The target is an SRPBCC domain-containing protein from Halobacteria.

Target sequence: MPSVQASVEIAAPPSAVWAVLVGFETYREWNPLIRRVDGRPEPGHRLRVVIAQRGLPPTLIAPEVTRVVPERELSWRSAAPIPGAFDASHSFLLEPVDGGSRTRFTQTETFGGVAGALVSVALCGRVREGFVSMNGALRDRVEARERRRRE

Starting minibinder sequence: EEIELTDEFLDFFMEVADAFQKKDPDKLKKLIEKFEKKNGYTVSYRAARYADDDDDDVEYLIVRIVDKGGYVFFIYASFKKKKR

Backbone model:
Amino acid sequence: MPSVQASVEIAAPPSAVWAVLVGFETYREWNPLIRRVDGRPEPGHRLRVVIAQRGLPPTLIAPEVTRVVPERELSWRSAAPIPGAFDASHSFLLEPVDGGSRTRFTQTETFGGVAGALVSVALCGRVREGFVSMNGALRDRVEARERRRRE
Amino acid sequence: EEIELTDEFLDFFMEVADAFQKKDPDKLKKLIEKFEKKNGYTVSYRAARYADDDDDDVEYLIVRIVDKGGYVFFIYASFKKKKR
Repeated sequence: MPSVQASVEIAAPPSAVWAVLVGFETYREWNPLIRRVDGRPEPGHRLRVVIAQRGLPPTLIAPEVTRVVPERELSWRSAAPIPGAFDASHSFLLEPVDGGSRTRFTQTETFGGVAGALVSVALCGRVREGFVSMNGALRDRVEARERRRRE
Repeated sequence: EEIELTDEFLDFFMEVADAFQKKDPDKLKKLIEKFEKKNGYTVSYRAARYADDDDDDVEYLIVRIVDKGGYVFFIYASFKKKKR
């Protein structure tokens, strides 16, 4: 299955990263890729998510949450954010590192089906660019909040 | 060029998607007309459906917006309908 992923290390524990990740109401303030999320991060629930990929029209998807492991994983599945594409599975993964004082945050998108390989070739660079942009913004927001908390 | 995703656009986007998903064409029409009048836009839409490789239906809504300056934008919404 073709997939796209990007990671960043964040100088904060997974609990601090998780708080920002699931704080959907603040996404418009910091998230350049995911502009809005309505709904609750509970397995089986549907969300409403607005995605802004560079060079593509803004897209609303209605993903179903497939997995929630507090401070470790948020995953969902939906139609891909591009008309005509097959299903996509998206995961946000948090791995504690350096004894839990830091977090490796990873976004993964997997495109389903035989045509998924063609979609991934055409779009993987743009999708990865969006993940990298969001990862940097998440890191910056979490680390700024951690600095204020410690001061 | 990319459309600026203001609070107004995000609210419009969410309301239109909700009306479409609930199969409420009268509400969808009213939302679009209000948005056109407030902003001086011309807005049209179409819907399409296809089956994915899991035999679930995928519906999408394509909204075309032409602003006062003649720039054309698209907004897409996609919904996967699970079979029961």

All structures and outcomes here come from a computer model, and real binding may differ.

Problem: How does the starting binder respond to E2Q+D54V+Y76L?

Solution: The mutant comes out behind in the prediction and is dropped. Binder Tyr76 lies against target Pro57 and Thr59, while leucine keeps only the backbone hydrogen bonds to target Pro58 and Leu60. Binder positions 2 and 54, both in loops, make little or no contact. The lost packing may matter, but no change is isolated.

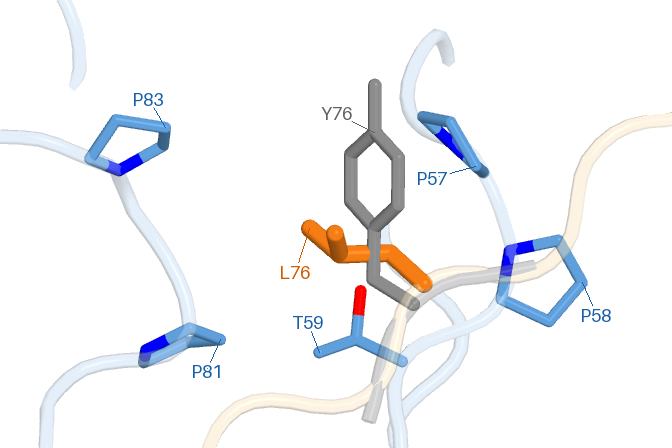
Y76L near target Pro57, Pro58 and Thr59, with the old side chain gray, the new one orange and target residues blue. Throughout, dashed lines are the polar contacts of just the one model drawn; some don't hold up in repeat predictions, and the text doesn't count them.

Problem: What does Q21E+I75L do to the same starting sequence?

Solution: Predicted affinity is higher, and this mutant becomes the parent sequence. In the binder's first helix, Gln21 gives up a hydrogen bond to target Arg48, and the glutamate only grazes target Arg46, though its charge suits both arginines. In the binder's third strand, Leu75 rests more fully on target Pro58 than isoleucine does. Either change could be responsible.

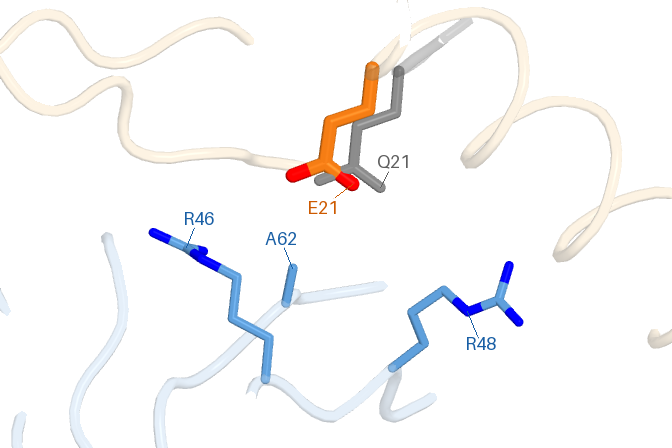
Q21E beside target Arg46, Arg48 and Ala62.

Problem: Y50F removes a hydroxyl from the binder's first strand. What follows?

Solution: The mutant ranks about level with the parent sequence, which stays. Tyrosine lies against target Ala85, whereas phenylalanine just brushes target Gly84, and binder Tyr60 loses a hydrogen bond to the backbone of target Ala80. These contacts appear dispensable.

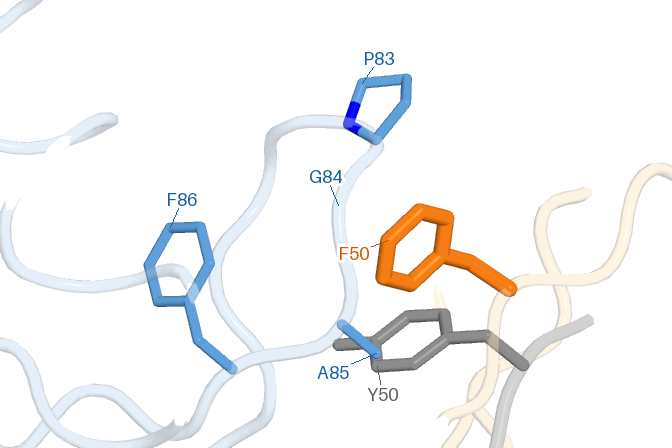
Y50F beside target Pro83, Gly84, Ala85 and Phe86.

Problem: How does D52V+Y76N+K80I, spread over the binder's first and third strands, fare?

Solution: Predicted binding is stronger, and all three changes are kept. Binder Val52 adds contact with target Asp87, where aspartate could suffer charge repulsion. Binder Asn76 lets go of target Pro57 but retains target Thr59 and the backbone hydrogen bonds. Binder Ile80 trades lysine's salt bridge with target Asp87 for packing along target Arg77, Ser78 and Ala79, and binder Asp56 now pairs with that arginine. The credit cannot be divided from this mutant alone.

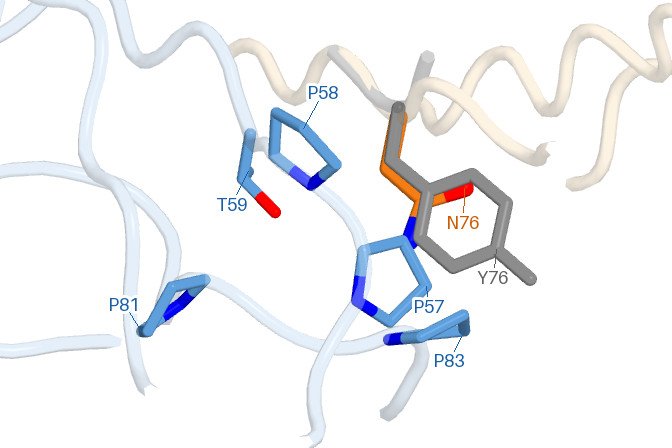
Y76N near target Pro57, Pro58 and Thr59.

Problem: What comes of V43I, in the binder's first strand?

Solution: It ranks higher and joins the parent sequence. Neither side chain touches the target consistently, so the contacts offer no explanation. The extra carbon might improve packing within the binder.

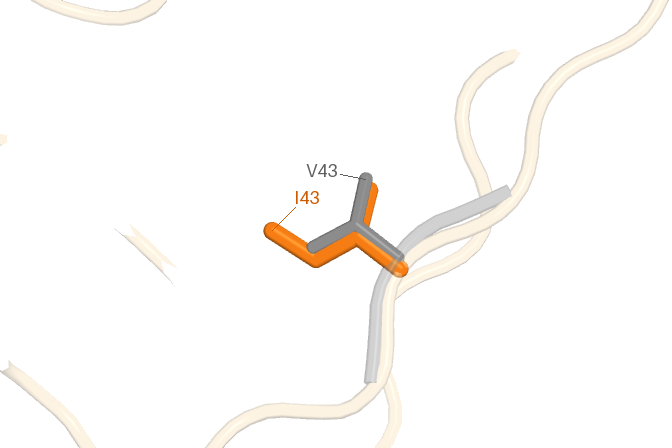
V43I, with no target residue close enough to draw.

Problem: What happens with E21R+A51V+S78D?

Solution: Predicted affinity is far lower, and the changes are discarded. In the parent sequence, binder Glu21 now forms salt bridges with target Arg46 and Arg48; arginine instead brings a like charge near Arg48. Binder Asp78 pairs with target Arg46, but the backbone hydrogen bond from that position to target Leu60 disappears. Binder position 51 remains marginal. The whole binder shifts, and its Phe13 leaves target Thr59 and Leu60. Repulsion and lost strand pairing are both plausible causes.

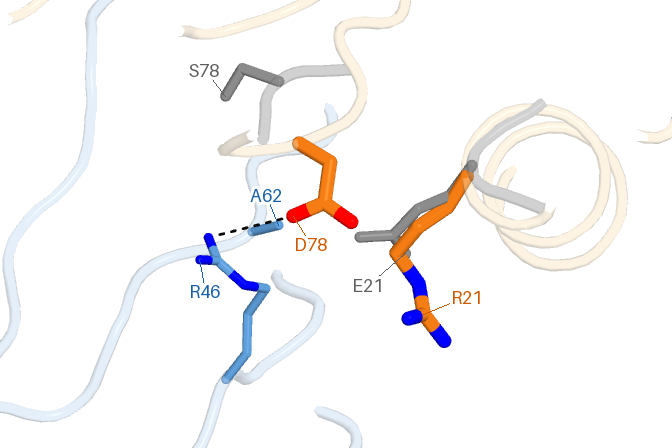
S78D and E21R with target Arg46 and Ala62, the old binder laid onto the new pose.

Problem: D56E lengthens an acidic side chain in the binder's second strand. Does the ranking move?

Solution: It is essentially unchanged, so aspartate stays. Both acids form a salt bridge with target Arg77, whose flexible side chain probably accommodates either length.

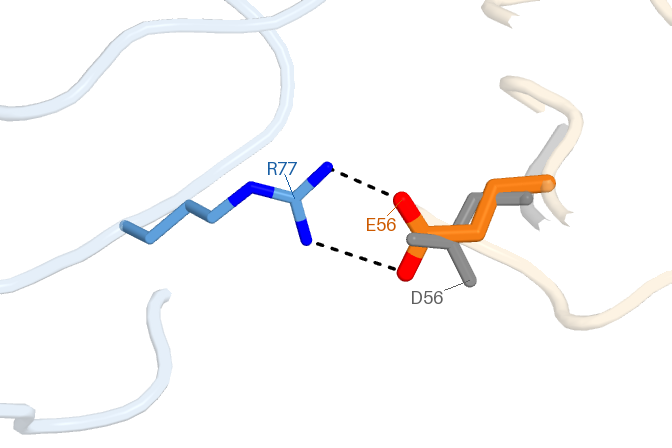
D56E beside target Arg77.

Problem: Y50V+Y60V+S78A shrinks a side chain on each binder strand. What is the result?

Solution: The mutant draws level in the prediction and is not adopted. Binder position 50 loses touch with the target loop from Pro83 to Ala85. Binder position 60 loses its packing there and its hydrogen bonds to the backbone of target Ala80 and Ile82. Binder Ala78 preserves the backbone link to target Leu60, and binder Val58 gains contact with target Ala85. The tyrosines seem less important than their contacts suggest.

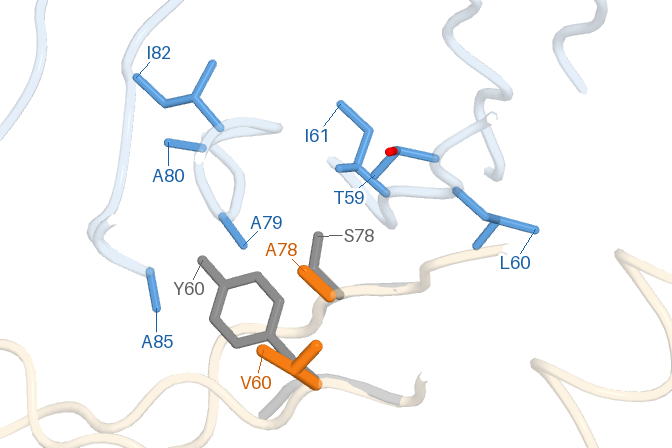
S78A and Y60V near target Thr59, Leu60, Ile61, Ala80, Ile82 and Ala85.

Problem: How does L5F+F13K+F79L compare with the parent sequence?

Solution: It ranks far lower and is rejected, with the model unable to place the binder reliably. In the parent sequence, binder Leu5 sits against target Arg35 and Pro58, binder Phe13 covers target Val50, Pro58, Thr59 and Leu60, and binder Phe79 meets target Ala62. Burying lysine on that largely nonpolar patch is likely costly, although the other changes may contribute.

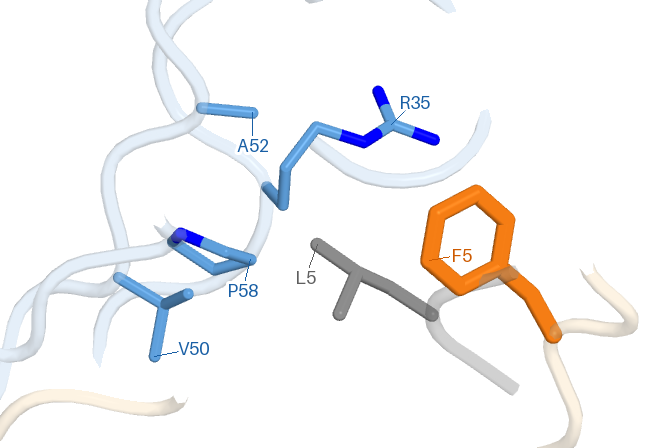
L5F near target Arg35, Val50, Ala52 and Pro58, the mutant laid onto the earlier design's pose.

Problem: V52D restores the binder's original aspartate. What is the effect?

Solution: Predicted binding is weaker, so valine remains. Binder Val52 nestles against target Phe86 and Asp87 and makes a backbone hydrogen bond with target Val114, while aspartate holds no lasting contact. This single change supports a role for valine in the earlier gain, probably because an acid fits poorly beside an aromatic ring and another acid.

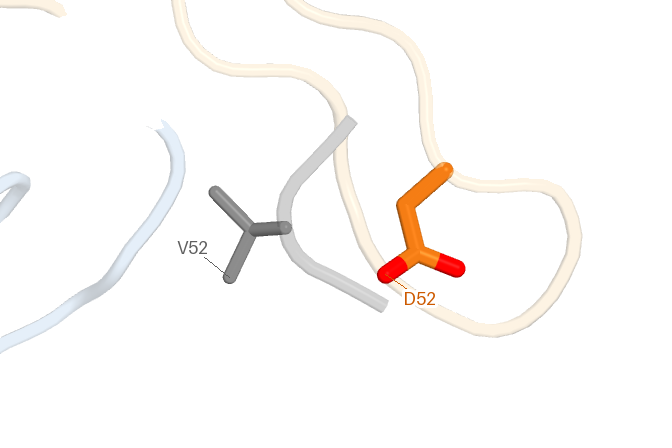
V52D, the old binder laid onto the new pose, with no target residue close enough to draw.

Problem: Where does M14W+Y60F rank?

Solution: Far lower than the parent sequence, which is retained. In the binder's first helix, Met14 fits among target Arg36, Asp38, Arg48 and Leu60. Tryptophan keeps these neighbours and adds target Val50, but binder Leu5 loses target Arg35. Binder Phe60 still touches target Pro83 without tyrosine's hydrogen bonds. Since those bonds were lost harmlessly in the mutant with Y60V, the rigid bulk of tryptophan is the likelier culprit, though it is not tested alone.

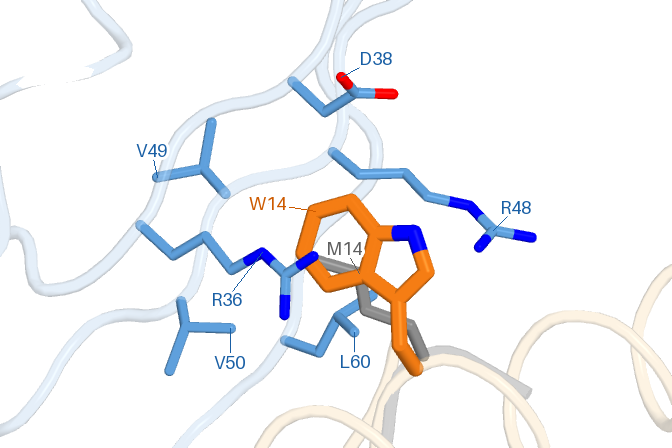
M14W among target Arg36, Asp38, Arg48, Val50 and Leu60.

Problem: What does E21R do on its own?

Solution: The mutant comes out far behind in the prediction, and glutamate stays. The salt bridges to target Arg46 and Arg48 vanish, and binder Arg21 finds no stable partner. A positive charge presumably cannot settle beside these arginines. This change could by itself account for the earlier drop with E21R+A51V+S78D.

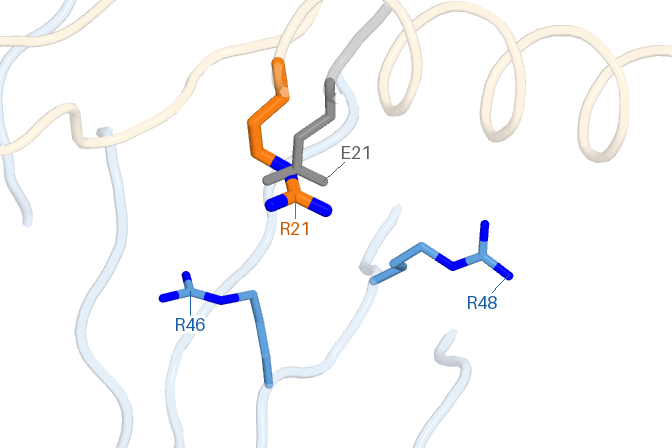
E21R beside target Arg46 and Arg48.

Problem: F13L puts a smaller nonpolar residue in the binder's first helix. How does it do?

Solution: Predicted affinity is higher, giving a new parent sequence. Leucine keeps hold of target Val50 and Leu60 while releasing target Pro58 and Thr59. Reduced contact does not itself explain a gain, but leucine may fit more comfortably while keeping the patch covered by a nonpolar group.

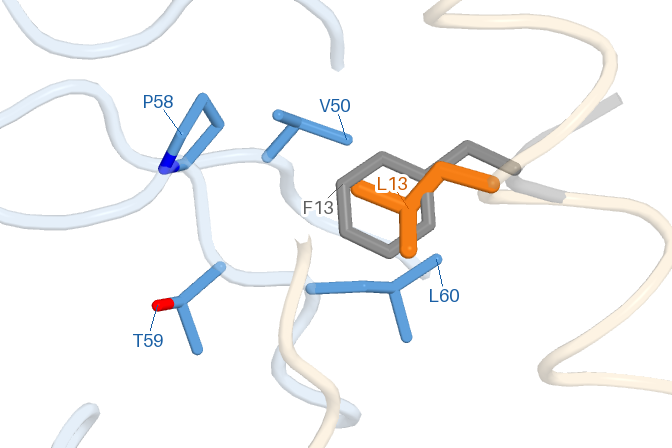
F13L near target Val50, Pro58, Thr59 and Leu60.

Problem: What does V58A+S78L yield?

Solution: The mutant ranks lower and is set aside. In the binder's second strand, alanine weakens the contact that Val58 makes with target Ala79. Binder Leu78 reaches target Thr59, Ile61, Ala79 and Pro81 and adds backbone hydrogen bonding to target Ala62. Either the loss of valine or crowding by leucine could outweigh these additions.

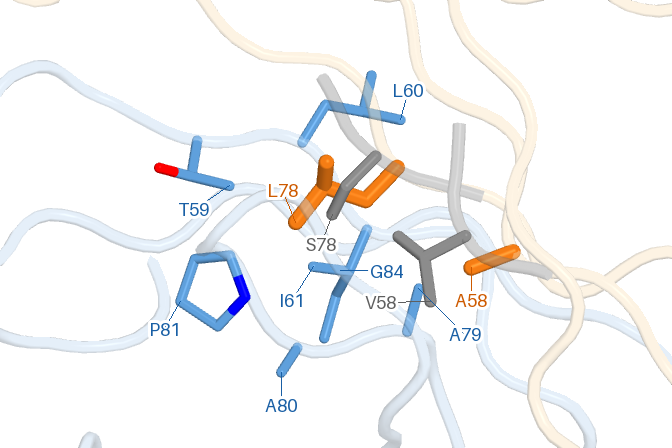
S78L and V58A near target Thr59, Leu60, Ile61, Ala79 and Pro81.

Problem: I80R places a positive charge on the binder's third strand. What is the outcome?

Solution: Predicted binding is weaker, so isoleucine is kept. Binder Ile80 lies along target Arg77 and Ser78. Arginine gains a salt bridge with target Asp87 but sits close to the like charge of Arg77, much as the original lysine does. Binder Val52 also loses its backbone bond to target Val114. Neutral packing seems to suit this mixed-charge spot better.

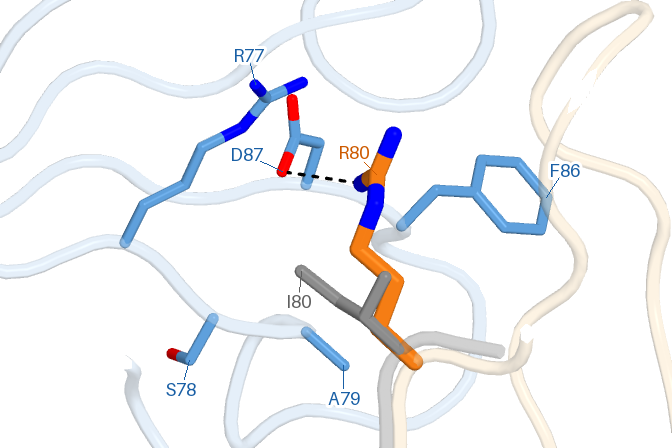
I80R near target Arg77, Ser78 and Asp87.

Problem: How does the neighbouring change F79I fare?

Solution: Predicted affinity is much lower, and phenylalanine stays. The ring of binder Phe79 spans target Leu60 and Ala62, whereas isoleucine only skims target Arg46 and Ala62. Binder Leu13 loses target Leu60 too, suggesting that the ring helps seat the helix as well as the strand.

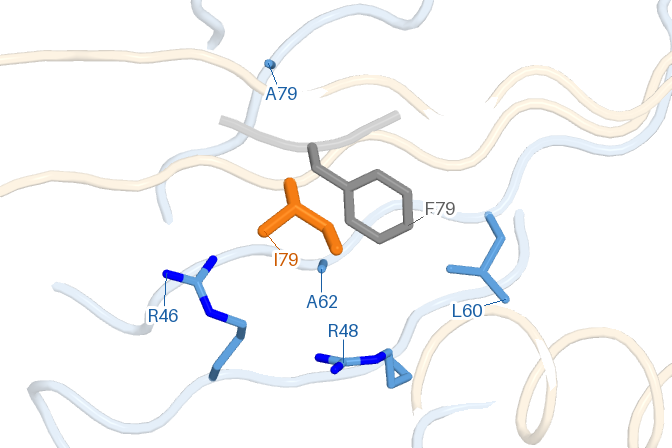
F79I near target Arg46, Arg48, Leu60 and Ala62.

Problem: What does Y60V do by itself?

Solution: Predicted binding is about the same, and the parent sequence stands. Binder Val60 still touches target Pro83 but gives up tyrosine's packing and hydrogen bond with target Ile82. As with the earlier triple mutant, this ring appears optional.

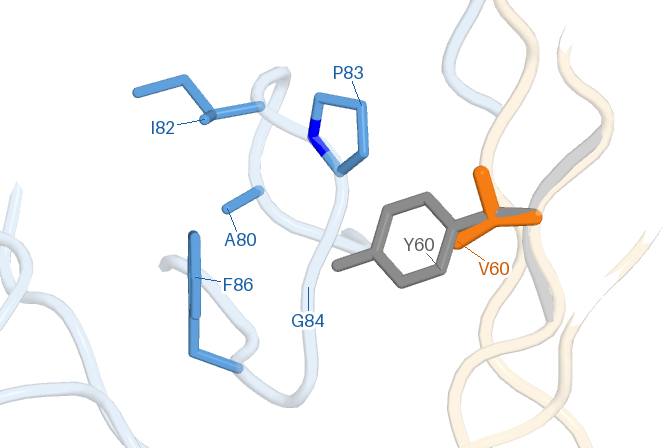
Y60V beside target Ala80, Ile82 and Pro83.

The best design carries F13L+Q21E+V43I+D52V+I75L+Y76N+K80I. It ranks far higher than the start, and its predicted interface is confident.

Final sequence: EEIELTDEFLDFLMEVADAFEKKDPDKLKKLIEKFEKKNGYTISYRAARYAVDDDDDVEYLIVRIVDKGGYVFFLNASFIKKKR

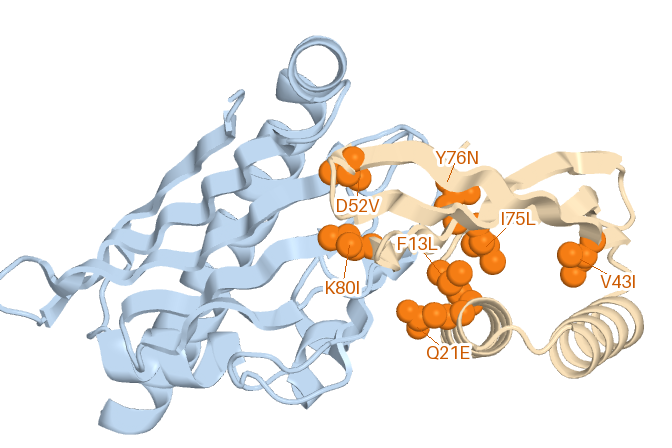
The final complex, with the target pale blue, the binder pale orange and side chains that differ from the start as orange spheres.

The predictions favor a binder whose third strand pairs with the target backbone through binder Asn76 and Ser78, while nonpolar side chains cover target Val50 and Leu60. Leucine at binder position 13 and phenylalanine at 79 have the clearest support, with methionine retained at 14. Along the first helix, binder Asp7, Asp11, Asp18 and Glu21 meet target Arg28, Arg36, Arg48 and Arg46, although only position 21 is tested. Near target Arg77 and Asp87, the model prefers valine at binder position 52 and isoleucine at 80, and accepts either acid at 56. Binder positions 50 and 60 tolerate smaller residues, and isoleucine at 43 helps without touching the target.

The predictions argue against arginine at binder positions 21 and 80, aspartate at 52 and isoleucine at 79. Lysine at 13, tryptophan at 14 and aspartate or leucine at 78 are also suspect, though each appears only alongside other changes.